Client: The target is a type I restriction enzyme R protein N-terminal domain-containing protein from Thermodesulfobacteriales, possibly just one domain of it: MELREFFLARGFPEDTLKEPPEVLLNLGLSPQRVRAAFVVVSEGRPLMVADYAPGAVRSRLRALLAYARLAFPRTPPPLVLQTNGREFVLAEVTSGKEIAFGGPEVLPSFEELKARPSPPPVERRRIPVEERVLFIHSTGG

My starting binder is this nanobody: DVQLVESGGGLVQPGGSLRLSCAASESIFRKYSMAWYRQGPGEQRELVAVIYLDGDTDYADSVKGRFTISRDNAKNMVYLLMSNLRPEDTAVYYCNRYFFSPWGQGTQVTVSS

Modelled complex:
């Protein structure tokens, strides 16, 4: 599945579909570099981090939440989207809760996404927890 | 397309109770967290309560302990039980999929002596 083309077809402005930053993890013997598929950014505000991978979408969601929090600790996006091309799960970054699960219709419109309140900055004490979660998933266990 | 119809509003005295209902045009409640919002005169729409896919709930501080959100997925219904109502609860109340469009017409709640 081409996630970028999917977002474009749903009316997202091309200039909002940005290259995701790398997150550097320095917890093991060597640095790990992690990134999602892309990020939606409007007027300097991250709105969503999205990722595509085959397999169970729910098993990957915690890692995507951790990535979003680490990539944008001062201005986290309100939502993340995980998909395998058939199943789509949408989750709220602040709470970590799933808020929608289904097919492609789960993607909110650009205007719906833009209207969502910005989360507060990630608390500094949470950063090591998110790093450990992402590290575990990036190393296969 | 999803249509949401709110009902159960009305005029009530301070300290009173109302139960709001929300019906959907199709079976969507298994797919979405659902929420109640309200909008007072001249104010922006604010989140009042949410019920997540896993059944957990959360509430605005101003209504905690007084309002209860619930849902019945078999009947495609979401409810807001409002107790110990106050004049500042006066608003149009809207049900929606959490942060999705479209919005319904809402149901007016007026708390006045």
């Amino acid at each position: 599945m081409e996630l970028r083309e999917f977002f474009l077809a749903r009316g997202f402005p091309e200039d909002t579909l940005k290259e995701p930053p790398e997150v550097l993890l320095n917890l093991g013997l060597s640095p790990q570099r992690v990134r999602a598929a892309f990020v939606v950014v409007s007027e300097g505000r991250p709105l969503m981090v999205a990722d595509y991978a085959p397999g169970a979408v729910r098993s990957r969601l915690r890692a995507l939440l951790a990535y979003a929090r680490l990539a944008f600790p001062r201005t986290p996006p309100p939502l993340v989207l995980q998909t395998n091309g058939r199943e789509f799960v949408l989750a709220e970054v602040t709470s970590g809760k799933e808020i929608a699960f289904g097919g492609p219709e789960v993607l909110p419109s650009f205007e719906e996404l833009k209207a969502r309140p910005s989360p507060p900055p990630v608390e500094r004490r949470r950063i090591p927890v998110e790093e450990r979660v992402l590290f575990i998933h990036s190393t296969g266990g | 397309d999803v249509q949401l119809v709110e009902s159960g509003g009305g005029l009530v005295q301070p300290g009173g109770s109302l139960r709001l209902s929300c019906a959907a045009s199709e079976s969507i409640f298994r797919k979405y967290s659902m929420a109640w919002y309200r909008q007072g005169p001249g104010e922006q729409r604010e989140l009042v309560a949410v019920i997540y896919l896993d059944g957990d709930t959360d509430y605005a501080d101003s209504v905690k302990g007084r309002f209860t959100i619930s849902r019945d997925n078999a009947k495609n219904m979401v409810y807001l039980l409002m107790s110990n109502l106050r004049p500042e609860d006066t608003a149009v109340y809207y049900c929606n999929r959490y942060f999705f469009s479209p919005w319904g017409q809402g149901t007016q709640v007026t708390v006045s002596s």

Where do they meet?

Consultant: The binder's CDR1 runs along the target strand around I99 to F101. CDR2 meets target E92, K97 and E98, while CDR3 reaches L90, V106, P108, E112 and R116. Numbering is sequential along each chain, with no antibody scheme. All structures and outcomes here are computed, with no lab measurement behind them. Each mutant is made from the best design so far, the baseline, and compared with it.

Client: What do Y32→G, Y52→M and S101→Y do to the binder?

Consultant: Y32 rests on target A100. Y52 hydrogen-bonds to target E92 and lies against K97 and I99, and S101 bonds to target E112. The mutant ranks far lower, with no reliable binding mode. Losing two rings and a hydrogen bond may be responsible, but the changes cannot be separated.

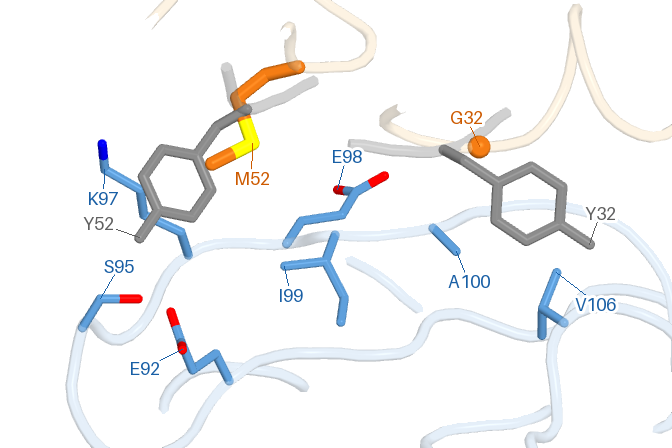
Y52→M and Y32→G near target E92, K97, I99 and A100, with old side chains gray, new ones orange and target residues blue. Here and below, any dashes link polar atoms that lie close in one sampled model; the text goes by what most predictions agree on, which may be fewer bonds.

Client: And L53→P alone?

Consultant: L53, in CDR2, covers target E98, I99 and A100. Predicted affinity falls sharply. Proline only grazes E98 and I99, and binder S33 trades a bond to the E98 backbone for one to I99. The short, rigid ring probably cannot cover the strand as leucine does.

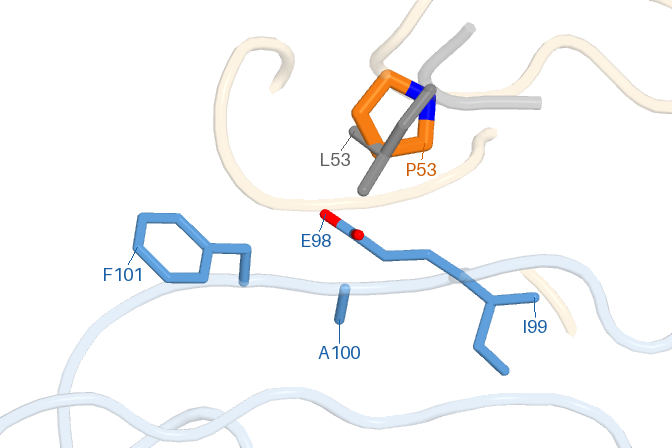
L53→P beside target E98, I99 and A100.

Client: What about S33→F with Y52→R?

Consultant: S33 pairs backbone to backbone with target I99 and bonds to the E98 backbone, while Y52 bridges target E92 and K97. This ranks much lower, and the complex becomes uncertain. Phenylalanine may crowd the paired strands, and arginine may be unwelcome beside K97.

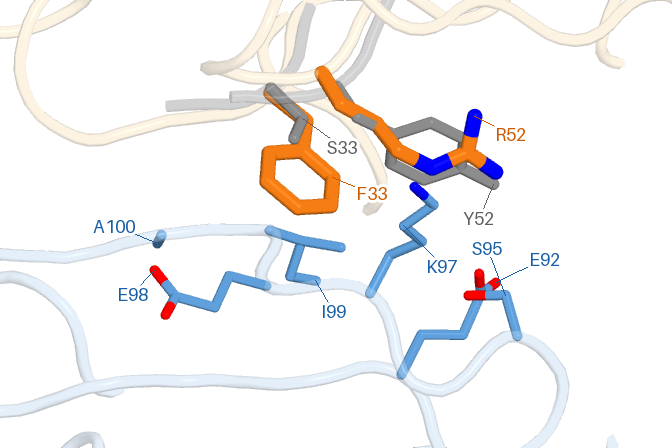
S33→F and Y52→R, laid onto the baseline pose, near target E92, K97 and I99.

Client: Suppose I combine S33→V and F99→E.

Consultant: S33 sits against target I99, and F99, in CDR3, leans on target R116. Predicted affinity decreases. Valine keeps the backbone pairing but loses the bond to E98, and glutamate hardly reaches R116, forming no salt bridge. CDR1 gains contacts with target E105 and V106, but binder Y52 and D54 lose their polar links to E92 and K97, perhaps the costlier side of the trade.

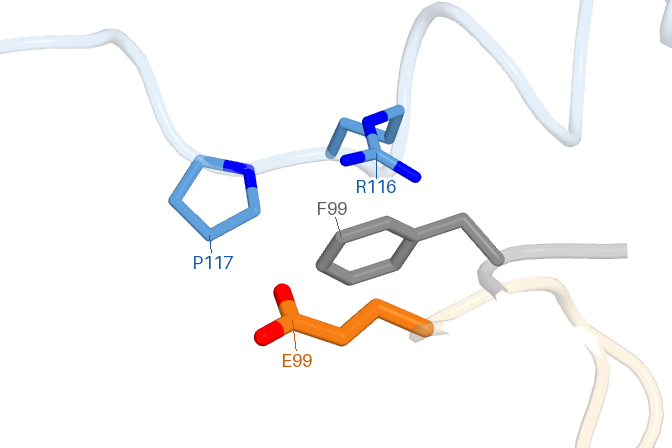
F99→E beside target R116 and P117.

Client: How do Y52→Q, Y98→E and F99→W fare?

Consultant: Both tyrosines bond to target E92 and touch I99, and F99 meets target R116. The set is expected to reduce affinity greatly. No dependable pose emerges. Plausibly, I99 loses its aromatic cover while the new glutamate repels E92.

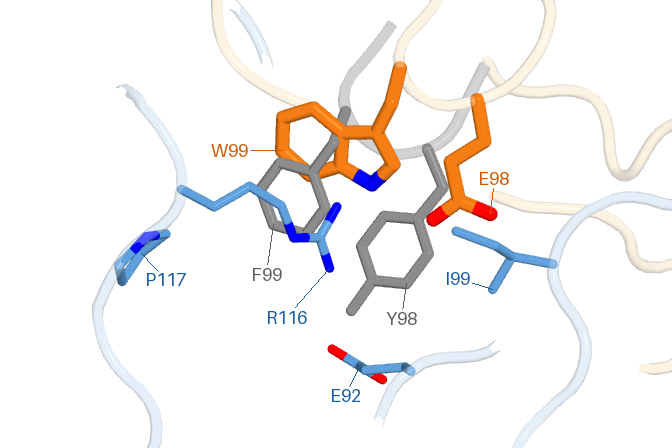
F99→W and Y98→E near target E92, I99 and R116.

Client: And K31→W with F99→Q?

Consultant: K31 forms a salt bridge with target E105 and a backbone bond with target F101, while F99 lies on R116. The pair ranks far lower, with no convincing placement. Removing a positive charge near E105 could hurt, as could losing the CDR3 ring.

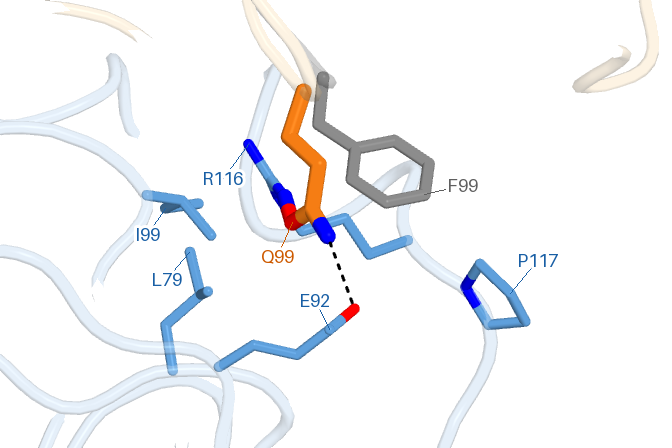
F99→Q near target L79, I99 and R116.

Client: What does S33→W do by itself?

Consultant: The serine is tucked against target E98 and I99. Predicted affinity drops steeply, and the docking is no longer trustworthy. An indole probably cannot fit where the two backbones come so close.

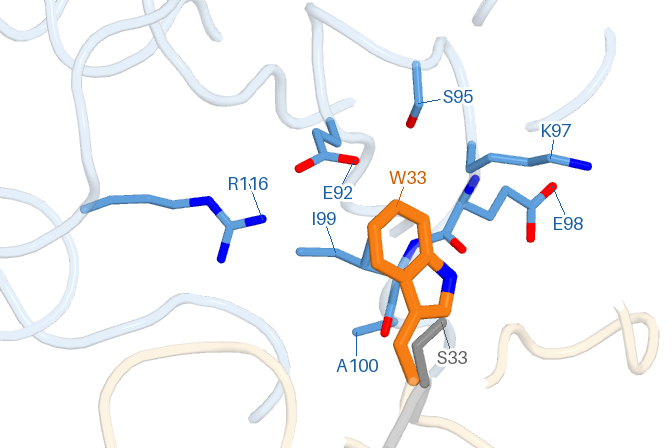
S33→W, laid onto the baseline pose, near target E98 and I99.

Client: How about K31→R with F100→Y?

Consultant: K31 pairs with target E105 and F101, and F100 sits among target L90, V106 and P108. Predicted affinity rises, and this becomes the baseline. Arginine keeps lysine's links and adds contact with F101. Tyrosine touches target L90, A100, P108 and E112 and bonds to the V106 backbone, suggesting that this greasy patch has room for a hydroxyl. Either change could account for the gain.

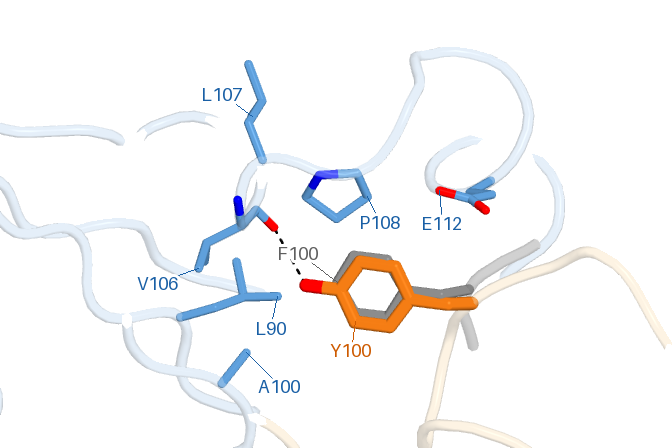
F100→Y among target L90, A100, V106, P108 and E112.

Client: From there, what about R31→Y, S33→G and Y52→H?

Consultant: R31 engages target F101 and E105, S33 holds I99, and Y52 spans E92, K97 and I99. The mutant ranks far below the baseline. Positions 31 and 33 keep only their backbone pairing, and histidine touches just K97. Strand pairing seems insufficient without side-chain support.

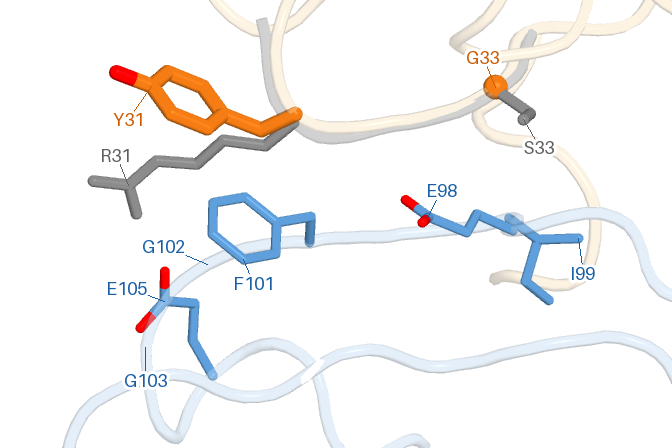
R31→Y and S33→G near target I99, F101 and E105.

Client: And Y32→S, Y52→L and L53→M?

Consultant: Y32 touches target A100, Y52 bonds to E92, and L53 covers E98 to A100. Predicted affinity decreases greatly. Methionine preserves leucine's contacts, but serine scarcely reaches the strand, and the leucine at 52 touches only K97. Binder R31 also loses its salt bridge. The missing tyrosines look the likelier cause.

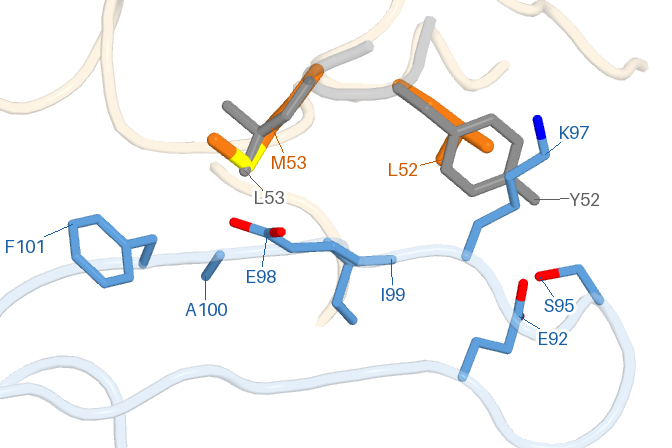
L53→M and Y52→L near target E92, K97, E98, I99 and A100.

Client: What happens with just S33→N?

Consultant: S33 now makes its hydrogen bonds with the target I99 backbone. The change is expected to reduce affinity severely, leaving no credible pose. Asparagine is polar too and only modestly larger, so the fit here appears very tight.

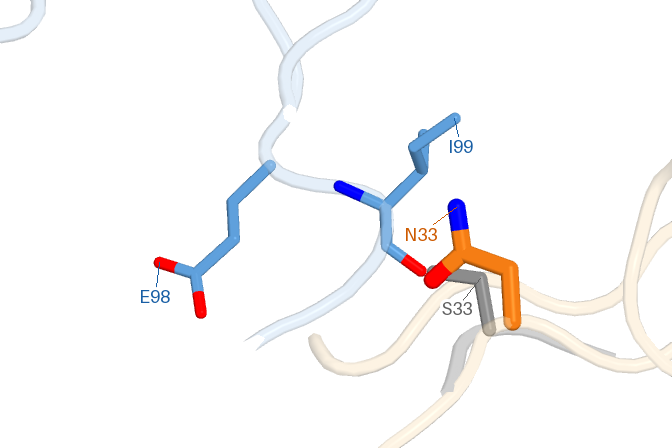
S33→N beside target E98 and I99.

Client: Consider R31→F, L53→H and F99→Y.

Consultant: R31 bridges to target E105, L53 covers E98 to A100, and F99 currently touches target L79, I99 and R116. Together they rank much lower. Phenylalanine at 31 keeps only the backbone bond, and histidine bonds to E98 but leaves A100. Tyrosine adds bonds to target E92 and R116, which apparently cannot offset those losses.

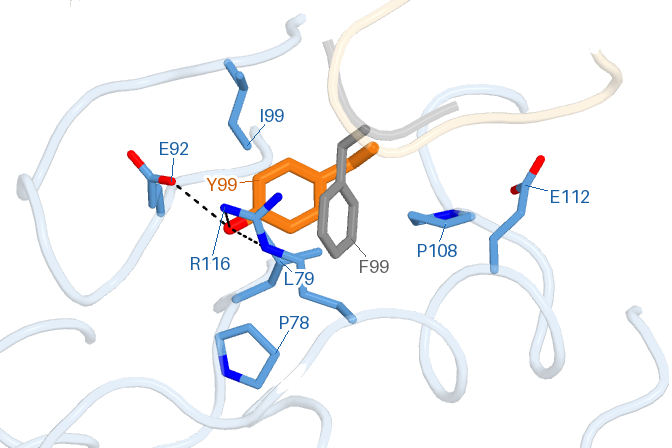
F99→Y near target L79, E92, I99 and R116.

Client: What of Y32→R with L53→F?

Consultant: Both old residues touch target A100, and L53 also covers E98 and I99. Predicted affinity falls a long way. Arginine stays on A100 and bonds to the target F101 backbone, but phenylalanine touches only E98, and binder R31 loses E105. The ring at 53 may fit poorly, though neither change is isolated.

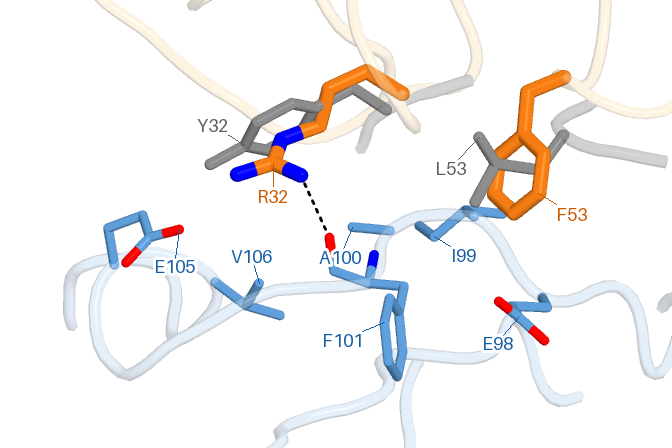
Y32→R and L53→F near target E98, A100, F101 and E105.

Client: And R31→K, Y32→R and S101→G?

Consultant: R31 engages target F101 and E105, Y32 rests on A100, and S101 bonds to E112. Predicted affinity increases, so all three enter the baseline. K31 keeps F101 without the salt bridge, R32 again bonds to the F101 backbone, and glycine largely releases E112.

CDR3 also rearranges. Binder R97 forms a salt bridge with target E112, Y98 bonds through its backbone to R116, F99 moves onto L90 and P108, and Y100 shifts to A115, R116 and P117. Glycine's flexibility may permit this, though no change earns the credit alone. R32's presence here makes L53→F the stronger suspect in the previous mutant.

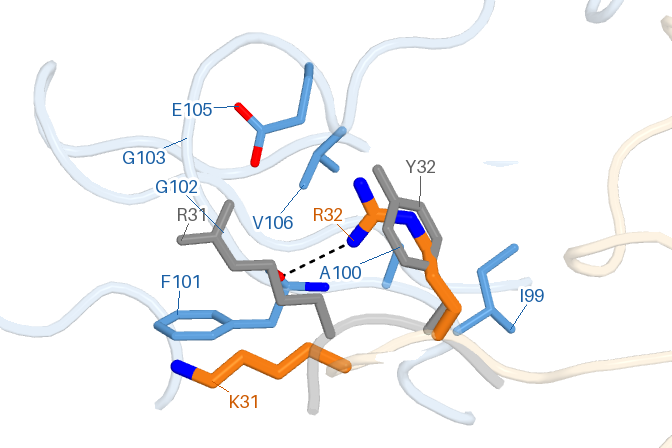
R31→K and Y32→R near target A100, F101 and E105.

Client: What about S33→F, F99→I and Y100→H on that baseline?

Consultant: S33 pairs with target I99, F99 lies on L90 and P108, and Y100 covers A115 to P117. The mutant ranks far lower and has no well-defined pose. Bulk at 33 could suffice to explain it, obscuring the CDR3 effects.

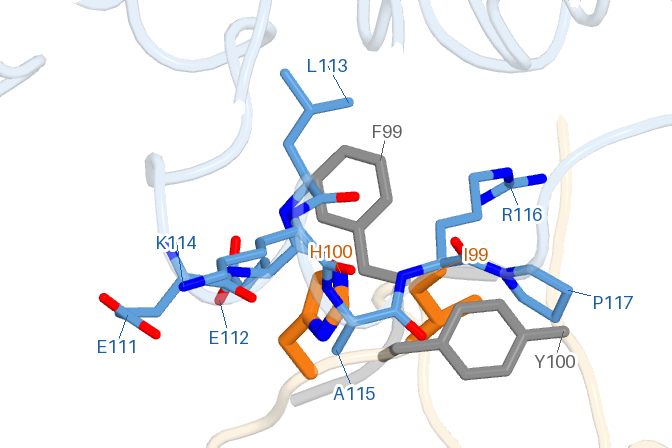
F99→I and Y100→H, laid onto the baseline pose, near target E112, A115, R116 and P117.

Client: And S33→T with Y52→E?

Consultant: S33 hugs target I99, and Y52 donates a hydrogen bond to E92. A large decrease in affinity is predicted, with the binder's position uncertain. Glutamate probably repels E92, and threonine's extra methyl may add crowding.

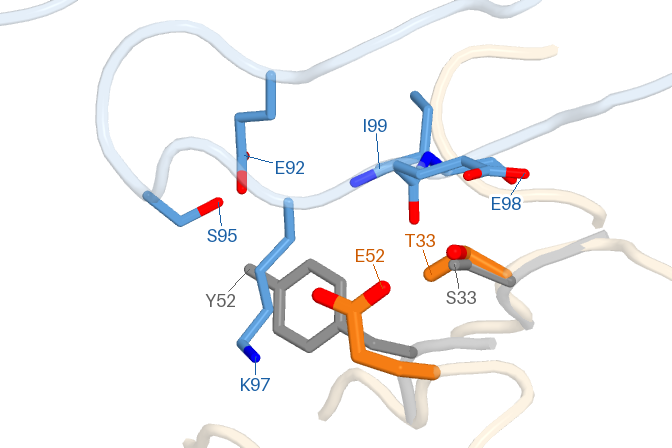
Y52→E and S33→T, laid onto the baseline pose, near target E92, K97 and I99.

Client: How do Y52→V, D54→T and Y98→F compare?

Consultant: Both tyrosines bond to target E92, and D54 forms a salt bridge with K97. Predicted affinity falls heavily, and no reliable complex forms in the model. Stripping both hydroxyls and the charge likely leaves that polar corner poorly matched.

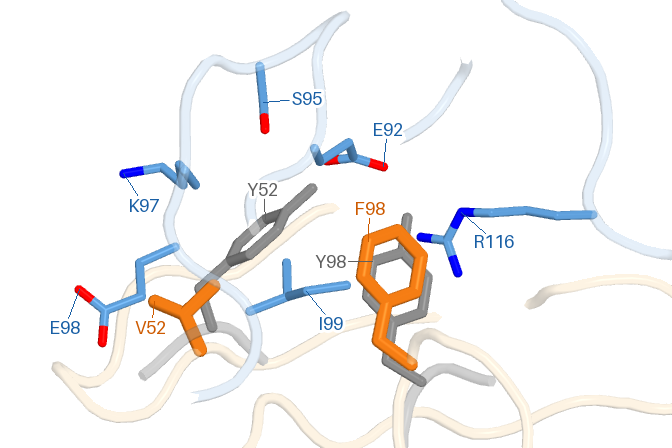
Y98→F and Y52→V, laid onto the baseline pose, near target E92, K97 and I99.

Client: What does F99→Y do alone?

Consultant: F99 lies against target L90 and P108. The change is expected to enhance affinity and is kept. Tyrosine retains both contacts, adds A100, V106 and E112, and bonds to the V106 backbone, much as Y100 does before the loop shifts. The added hydroxyl probably anchors the ring. In the earlier mutant with this change, it faces a different patch and comes with two other changes.

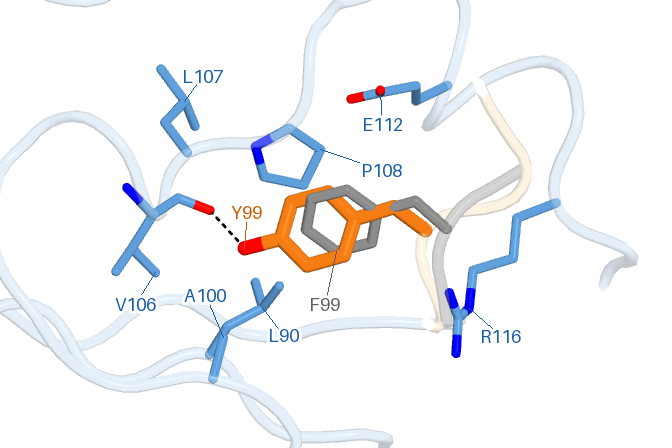
F99→Y among target L90, A100, V106, P108 and E112.

Client: Which design is best overall?

Consultant: That one, carrying Y32→R, F99→Y, F100→Y and S101→G relative to the start: DVQLVESGGGLVQPGGSLRLSCAASESIFRKRSMAWYRQGPGEQRELVAVIYLDGDTDYADSVKGRFTISRDNAKNMVYLLMSNLRPEDTAVYYCNRYYYGPWGQGTQVTVSS

It ranks far higher than the starting nanobody, and its modelled interface is confident, with R32 now forming the salt bridge to target E105.

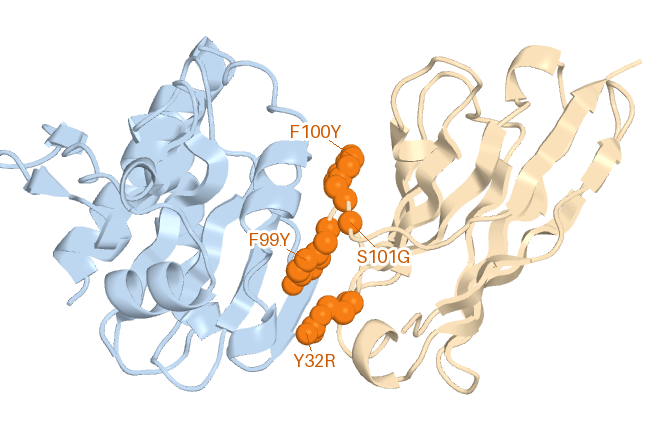
The final complex, with the target pale blue, the binder pale orange and side chains that differ from the start as orange spheres.

Client: So what does this target want from a binder?

Consultant: The predictions favor backbone pairing with target I99 and F101, with a small serine at binder position 33 and leucine at 53 covering the strand. They favor positive residues at 31 and 32 near target E105, tyrosines at 52 and 98 bonding to E92, and aspartates at 54 and 56 beside K97. In CDR3, they favor a tyrosine at 99 that covers target L90 and P108 and bonds to the V106 backbone, with R97 at E112, Y100 along A115 to P117, and glycine at 101.

The clearest things to avoid are larger side chains at 33 and proline at 53. Every mutant that replaces Y52, puts a ring at 31 or places an acid beside target E92 also ranks lower, although those changes always come with others.